Client: The target is a phosphopantetheine binding protein from Streptomycetaceae.

Its sequence is: MIFELSQRILEDVRAAWGDVFGAAPADPERDFFDCGGNSLLAIRLQQAVLVRTGAALSIAELLRHRTVAAQAAHIADAATAGPGPDPAPAPNTDPGPDSAPPVEL

The starting nanobody is: QVQLVESGGGLVQAGGSLRLSCAASGFTVGVLAMGWYRQAPGKQRELVAAIYGDGSTKYADFVEGRFTISRGNAKNTVYLQMNSLSVEDTAVYYCATGGLGSYDDDSGYWGQGTQVTVSS

Consultant: All structures and binding effects discussed here are computed predictions, not measurements.

Client: Numbering each chain sequentially, what does D54G do in the nanobody's CDR2?

Consultant: Asp54 rests against target Leu50. The variant ranks lower than the starting design, which is our reference until something outranks it. Gly54 only grazes target Gly54 and Ala56, and in the shifted pose binder Val31 loses its backbone hydrogen bond to target Ala55. The aspartate may help hold the loops in position.

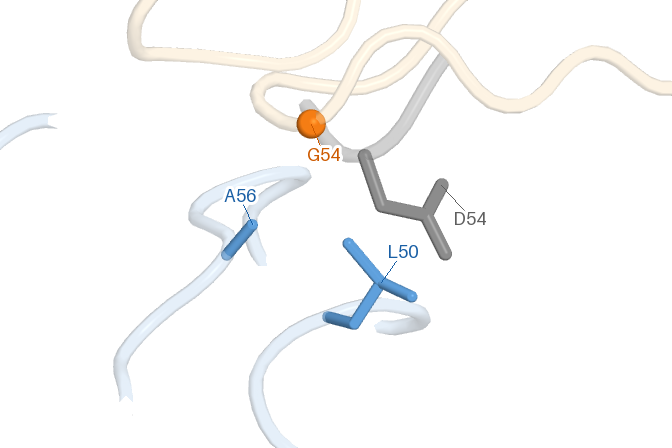
D54G beside target Leu50 and Ala56, with the old side chain gray, the new one orange and target residues blue. These views use one predicted model apiece and draw its polar contacts as dashes; the text follows the consensus of the predictions, so the two can differ.

Client: What about G55P, next door?

Consultant: Binder Gly55 has no stable contact with the target, and the ranking stays about level. Proline makes none either, so this position seems to tolerate a stiffer backbone without benefiting from it.

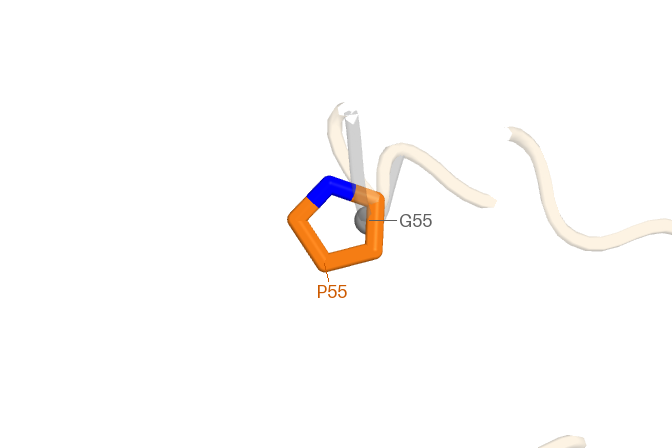
G55P, with the old binder overlaid on the new pose and no target residue near enough to draw.

Client: How does F27Y+I51F+Y52L+Y109R fare?

Consultant: Phe27 brushes target Leu5 and Ala79, Ile51 has no lasting contact, and Tyr52 lies against target Leu50. Tyr109 leans on target Glu4 and Leu5 and hydrogen-bonds to the backbone of target Met1 and Leu5. This variant ranks far lower and yields no reliable pose. Replacing both contacting tyrosines is a plausible cause, but no substitution can be singled out.

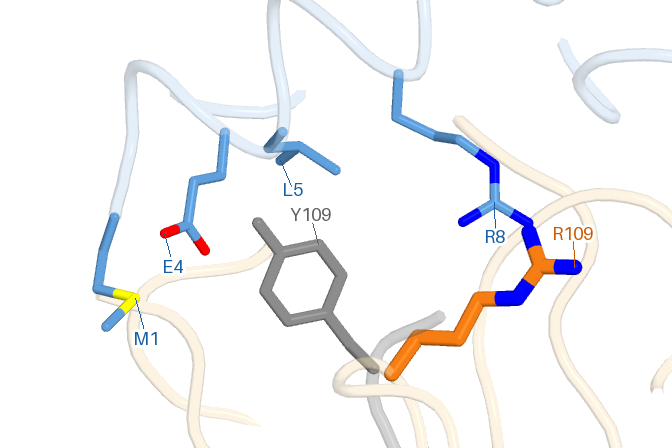
Y109R overlaid on the earlier pose, near target Met1, Glu4, Leu5 and Arg8.

Client: And L32Q in CDR1?

Consultant: Leu32 nestles among target Leu5, Ile9 and Ala79. With glutamine the design ranks far lower, and its placement becomes uncertain. That patch is nonpolar, so an amide would probably give up water without finding good hydrogen-bond partners.

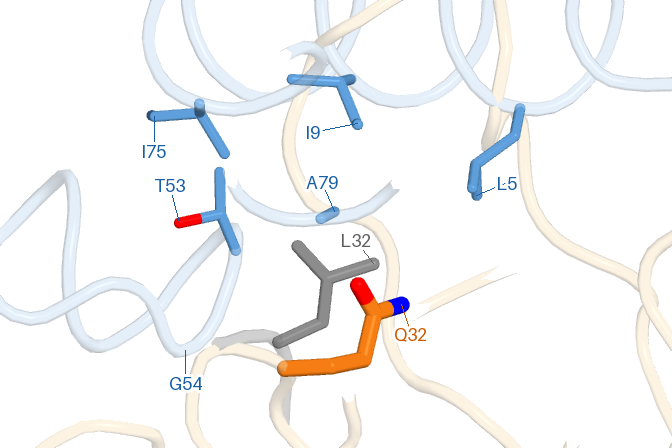
L32Q overlaid on the earlier pose, among target residues including Leu5, Ile9, Ile75 and Ala79.

Client: What happens with V31I?

Consultant: Val31 touches target Ala78 and Ala79, and its backbone bonds to that of target Ala55. The variant ranks about the same. Isoleucine preserves those contacts, while binder Tyr52 gains one with target Val51. There appears to be room for the extra carbon.

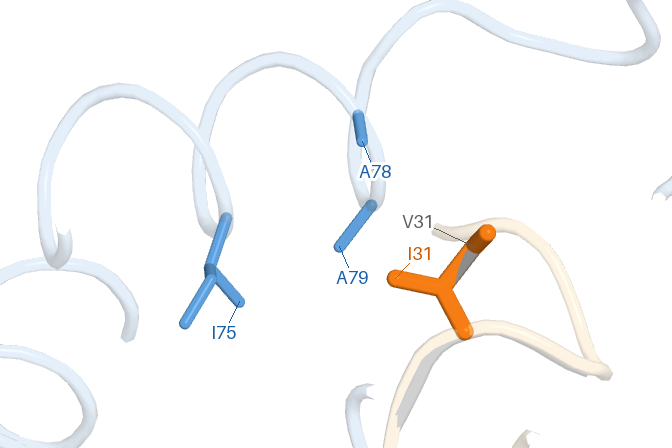
V31I by target Ile75, Ala78 and Ala79, with the old binder overlaid on the new pose.

Client: And T28I?

Consultant: Thr28, in CDR1, hydrogen-bonds to the backbone of target Ala79 through both its backbone and its hydroxyl. The ranking hardly moves. Isoleucine retains the backbone bond and lies against target Ala79 and Ala81, which may offset losing the hydroxyl.

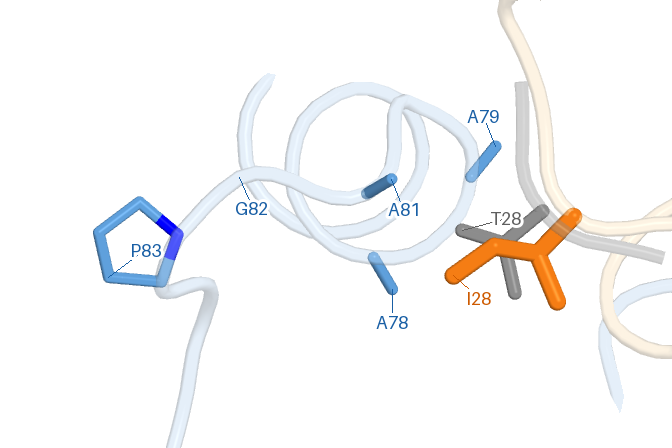
T28I near target Ala78, Ala79, Ala81, Gly82 and Pro83.

Client: What does G53L do?

Consultant: Gly53, in CDR2, forms a backbone-to-backbone hydrogen bond with target Gly54. This variant ranks far lower, with no dependable pose. Such a close approach of the chains likely leaves too little space for leucine, or needs a backbone shape that favors glycine.

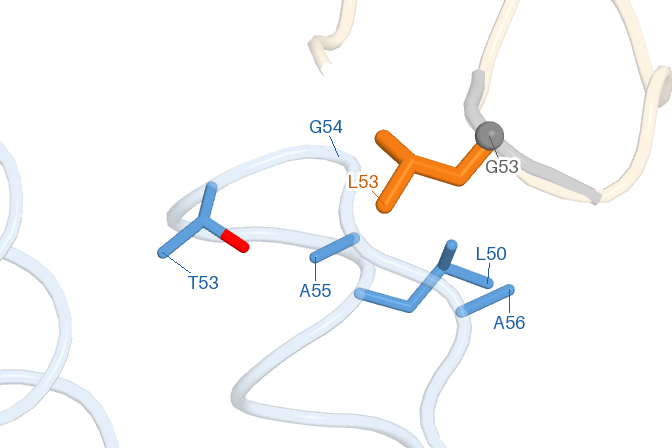
G53L overlaid on the earlier pose, near target Leu50 and Thr53 through Ala56.

Client: How about Y109W in CDR3?

Consultant: Tyr109 contacts target Glu4 and Leu5 and bonds to the nearby target backbone. Tryptophan ranks roughly level with the reference. It loses the hydrogen bonds but extends to target Arg8, while binder Leu32 loses contact with target Leu5. The gains and losses may cancel.

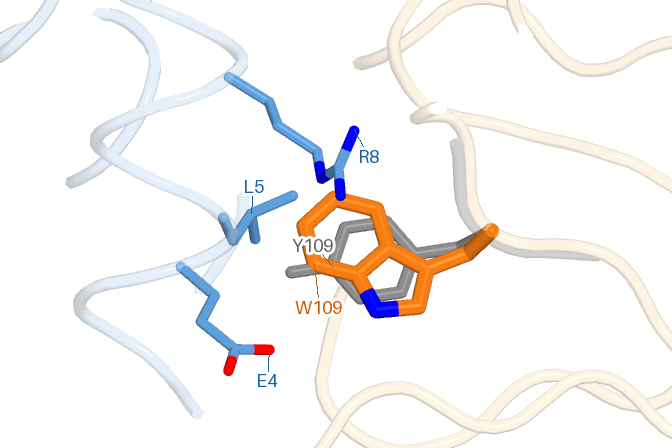
Y109W by target Glu4, Leu5 and Arg8, with the old binder overlaid on the new pose.

Client: And Y52S?

Consultant: Tyr52, in CDR2, sits against target Leu50. The variant ranks lower. Serine only skims target Leu50 and Gly54, and binder Thr28 loses its side-chain bond to target Ala79. Serine is probably too small to cover the leucine as the ring does.

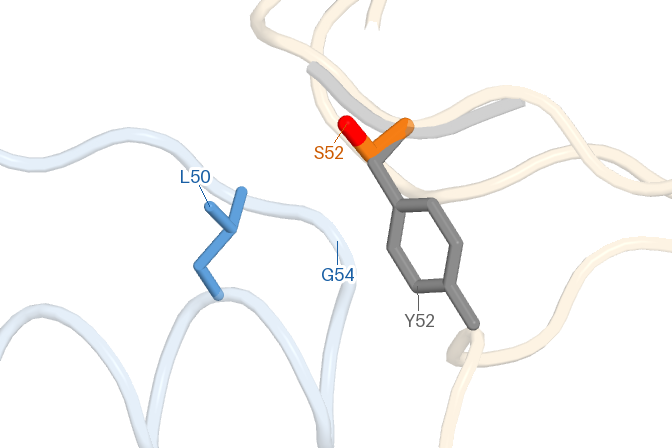
Y52S by target Leu50 and Gly54, with the old binder overlaid on the new pose.

Client: What about Y109F?

Consultant: This removes the hydroxyl from the tyrosine that bonds to the backbone of target Met1 and Leu5. The variant ranks higher and becomes the reference. The pose shifts, and Phe109 stays against target Glu4 and Leu5 without those bonds. That suggests the ring matters more than the hydroxyl, though the tryptophan result shows no benefit from a larger ring.

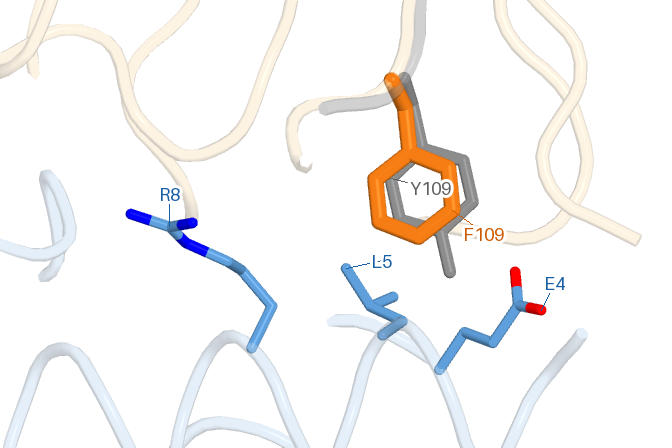
Y109F by target Glu4, Leu5 and Arg8, with the old binder overlaid on the new pose.

Client: From there, how does Y52N+S56L+S107R+F109H do?

Consultant: Tyr52 meets target Leu50, Ser56 has no stable contact, Ser107 hydrogen-bonds to target Arg8, and Phe109 touches target Glu4 and Leu5. The combination ranks far lower and cannot be placed with confidence. More polar replacements for both rings, or an arginine facing target Arg8, could be responsible, but their effects cannot be separated.

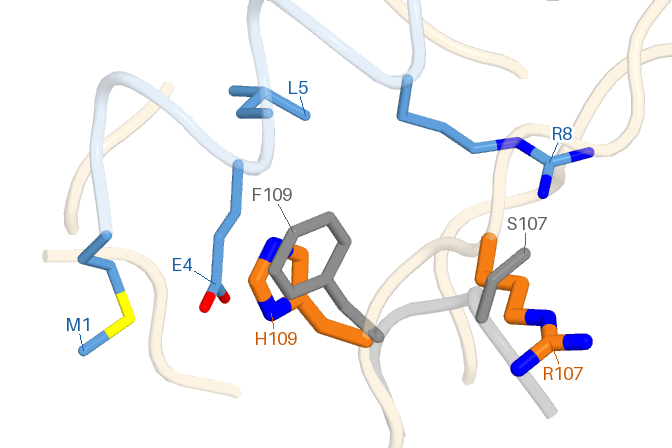
S107R+F109H overlaid on the earlier pose, near target Met1, Glu4, Leu5 and Arg8.

Client: And G108N?

Consultant: Gly108, in CDR3, makes no persistent contact. The rank is essentially unchanged. Asparagine just reaches target Arg8, apparently too lightly to matter.

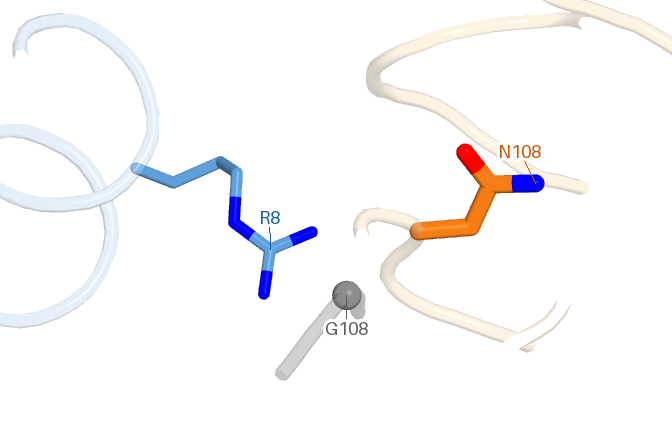
G108N beside target Arg8.

Client: What does D106H change?

Consultant: Binder Asp106 also lacks a steady partner on the target. The variant ranks alongside the reference. Histidine finds no partner either, so the negative charge seems dispensable in this design.

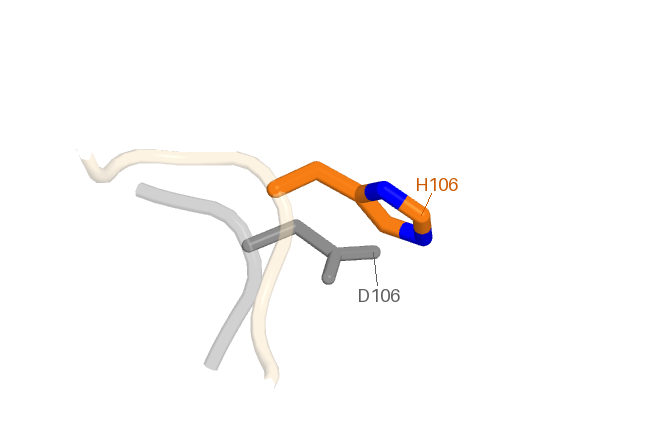
D106H, with the old binder overlaid on the new pose and no target residue near enough to draw.

Client: How about V31L?

Consultant: Val31 bonds to the backbone of target Ala55 and touches target Ala78 and Ala79. Leucine ranks lower. It still meets both alanines, but the backbone bond is gone. Valine and isoleucine both keep that bond, so branching next to the backbone may be what fits here.

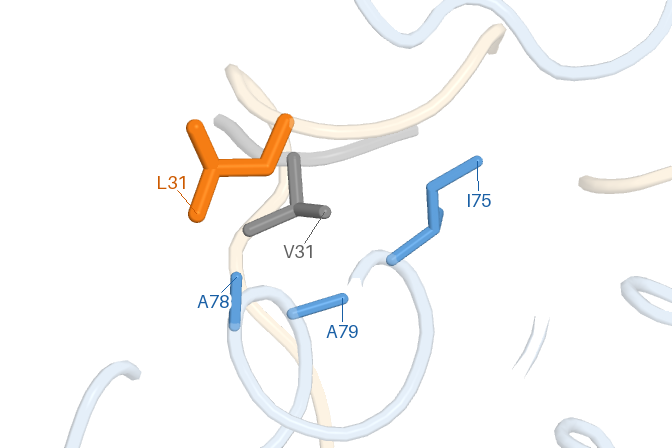
V31L near target Ile75, Ala78 and Ala79.

Client: What comes of T57D+Y103P+D105T+S107I?

Consultant: In the reference, Thr57 in CDR2 and Tyr103 and Asp105 in CDR3 have no stable contacts, while Ser107 hydrogen-bonds to target Arg8. This variant ranks higher, and all four substitutions carry forward. The serine's bond disappears, Thr105 grazes target Asp12, and the backbone of binder Gly99 gains a hydrogen bond to that aspartate. CDR3 may settle into a better shape, but no single substitution earns the credit.

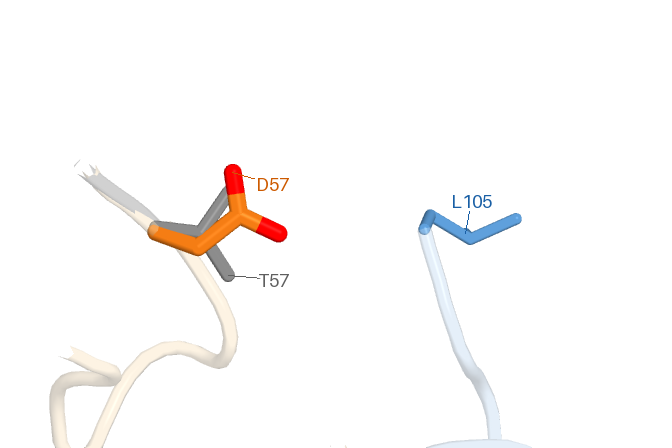
T57D by target Leu105, with the old binder overlaid on the new pose.

Client: And G108N on this new reference?

Consultant: Gly108 now brushes target Arg8. Again the variant ranks about the same. Asparagine lies against that arginine and hydrogen-bonds to it, but binder Gly99 loses its bond to target Asp12, which looks like an even trade.

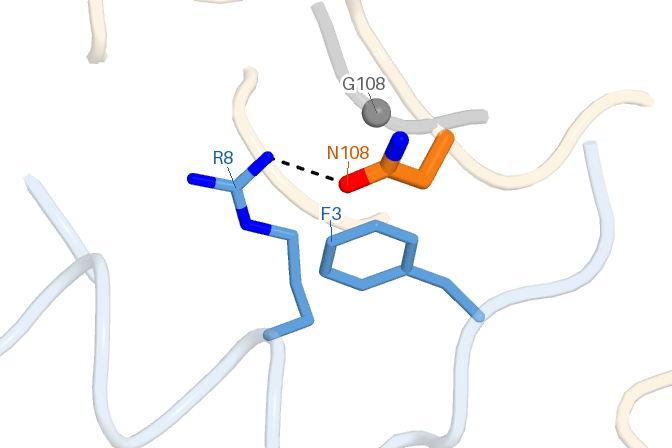
G108N near target Phe3 and Arg8.

Client: What about Y52D+G99S+S102D+D106P?

Consultant: Tyr52 now covers target Leu50, Val51 and Gly54. Ser102 hydrogen-bonds to target Arg52, and the backbones of binder Gly99 and Asp106 bond to target Asp12 and Arg8, respectively. The variant ranks far lower, leaving no trustworthy pose. A charge against nonpolar side chains could be costly, as could a reshaped CDR3, but neither is isolated here.

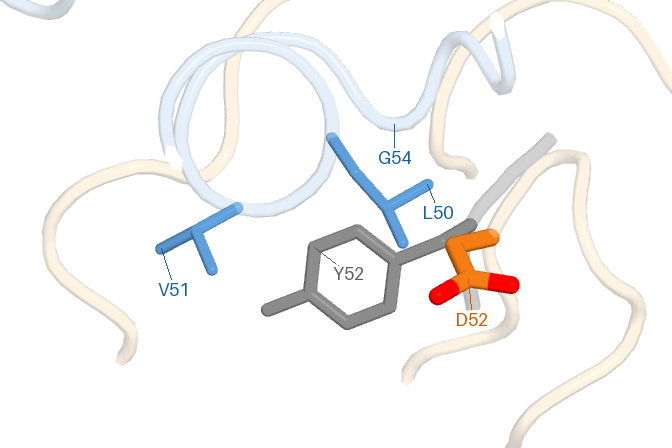
Y52D near target Leu50, Val51 and Gly54.

Client: How does T28N fare?

Consultant: Thr28 rests on target Ala79 and bonds to it through backbone and hydroxyl. With asparagine the design ranks higher and becomes the reference. Asn28 keeps the packing and the backbone bond but lacks the side-chain bond. These contacts do not explain the gain.

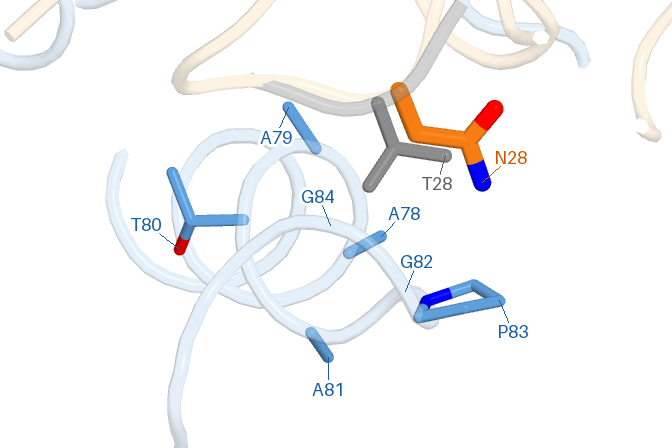
T28N alongside target Ala78 through Gly84.

Client: And G108Y?

Consultant: Gly108 makes only glancing contact with target Arg8. The variant ranks lower. Tyrosine spreads over target Leu5, Arg8, Ile9 and Asp12 and hydrogen-bonds to the aspartate, while the backbone of binder Ile107 bonds to target Arg8. However, binder Val2, Gly99 and Phe109 lose their respective contacts with target Leu5, Asp12 and Arg8. The bulky ring seems to displace more useful interactions than it adds.

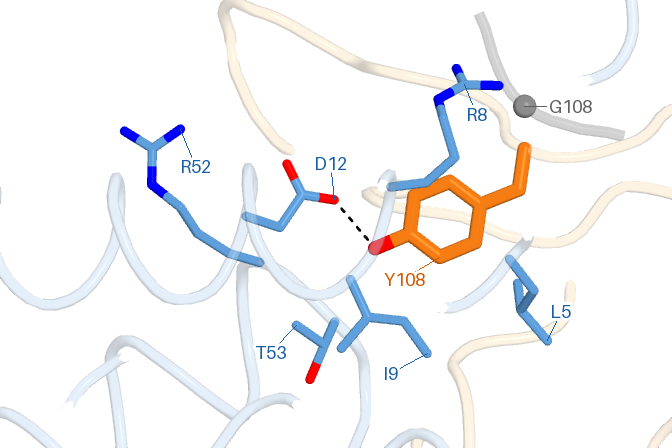
G108Y among target residues including Leu5, Arg8, Ile9 and Asp12, with the old binder overlaid on the new pose.

Client: Which design is best overall?

Consultant: The one carrying T28N+T57D+Y103P+D105T+S107I+Y109F. It ranks far higher than the start, and its interface is predicted with confidence.

Its sequence is: QVQLVESGGGLVQAGGSLRLSCAASGFNVGVLAMGWYRQAPGKQRELVAAIYGDGSDKYADFVEGRFTISRGNAKNTVYLQMNSLSVEDTAVYYCATGGLGSPDTDIGFWGQGTQVTVSS

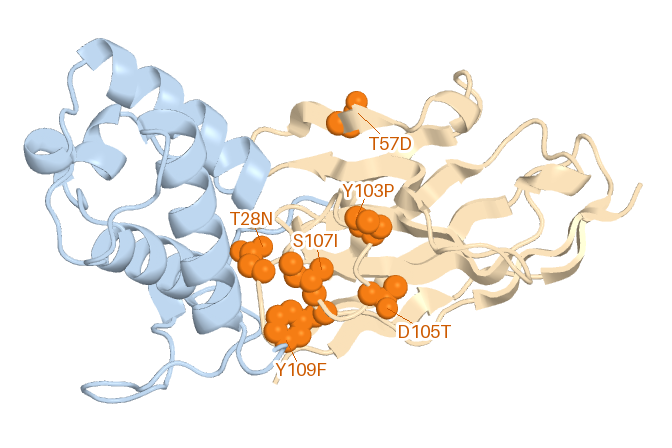
The whole final complex, with the target pale blue, the binder pale orange and side chains that differ from the start as orange spheres.

Client: So what does this target want from a binder?

Consultant: The predictions favor nonpolar contacts around a close backbone pairing, in which binder Val31, Ala33 and Gly53 bond to target Ala55, Thr53 and Gly54, respectively. Valine or isoleucine suits binder position 31, and glycine suits 53. Around these, they favor Leu32 against target Leu5, Ile9 and Ala79, Tyr52 and Asp54 against target Leu50, and Asn28 beside target Ala79. In CDR3, they prefer Phe109 against target Glu4, Leu5 and Arg8, with a loop that brings the backbone of binder Gly99 to target Asp12.

On the binder, they argue against a polar residue at 32, bulk at 53 or 108, leucine at 31, and trimming the side chains at 52 or 54. Added contacts are not expected to strengthen binding when they come at the expense of those already in place.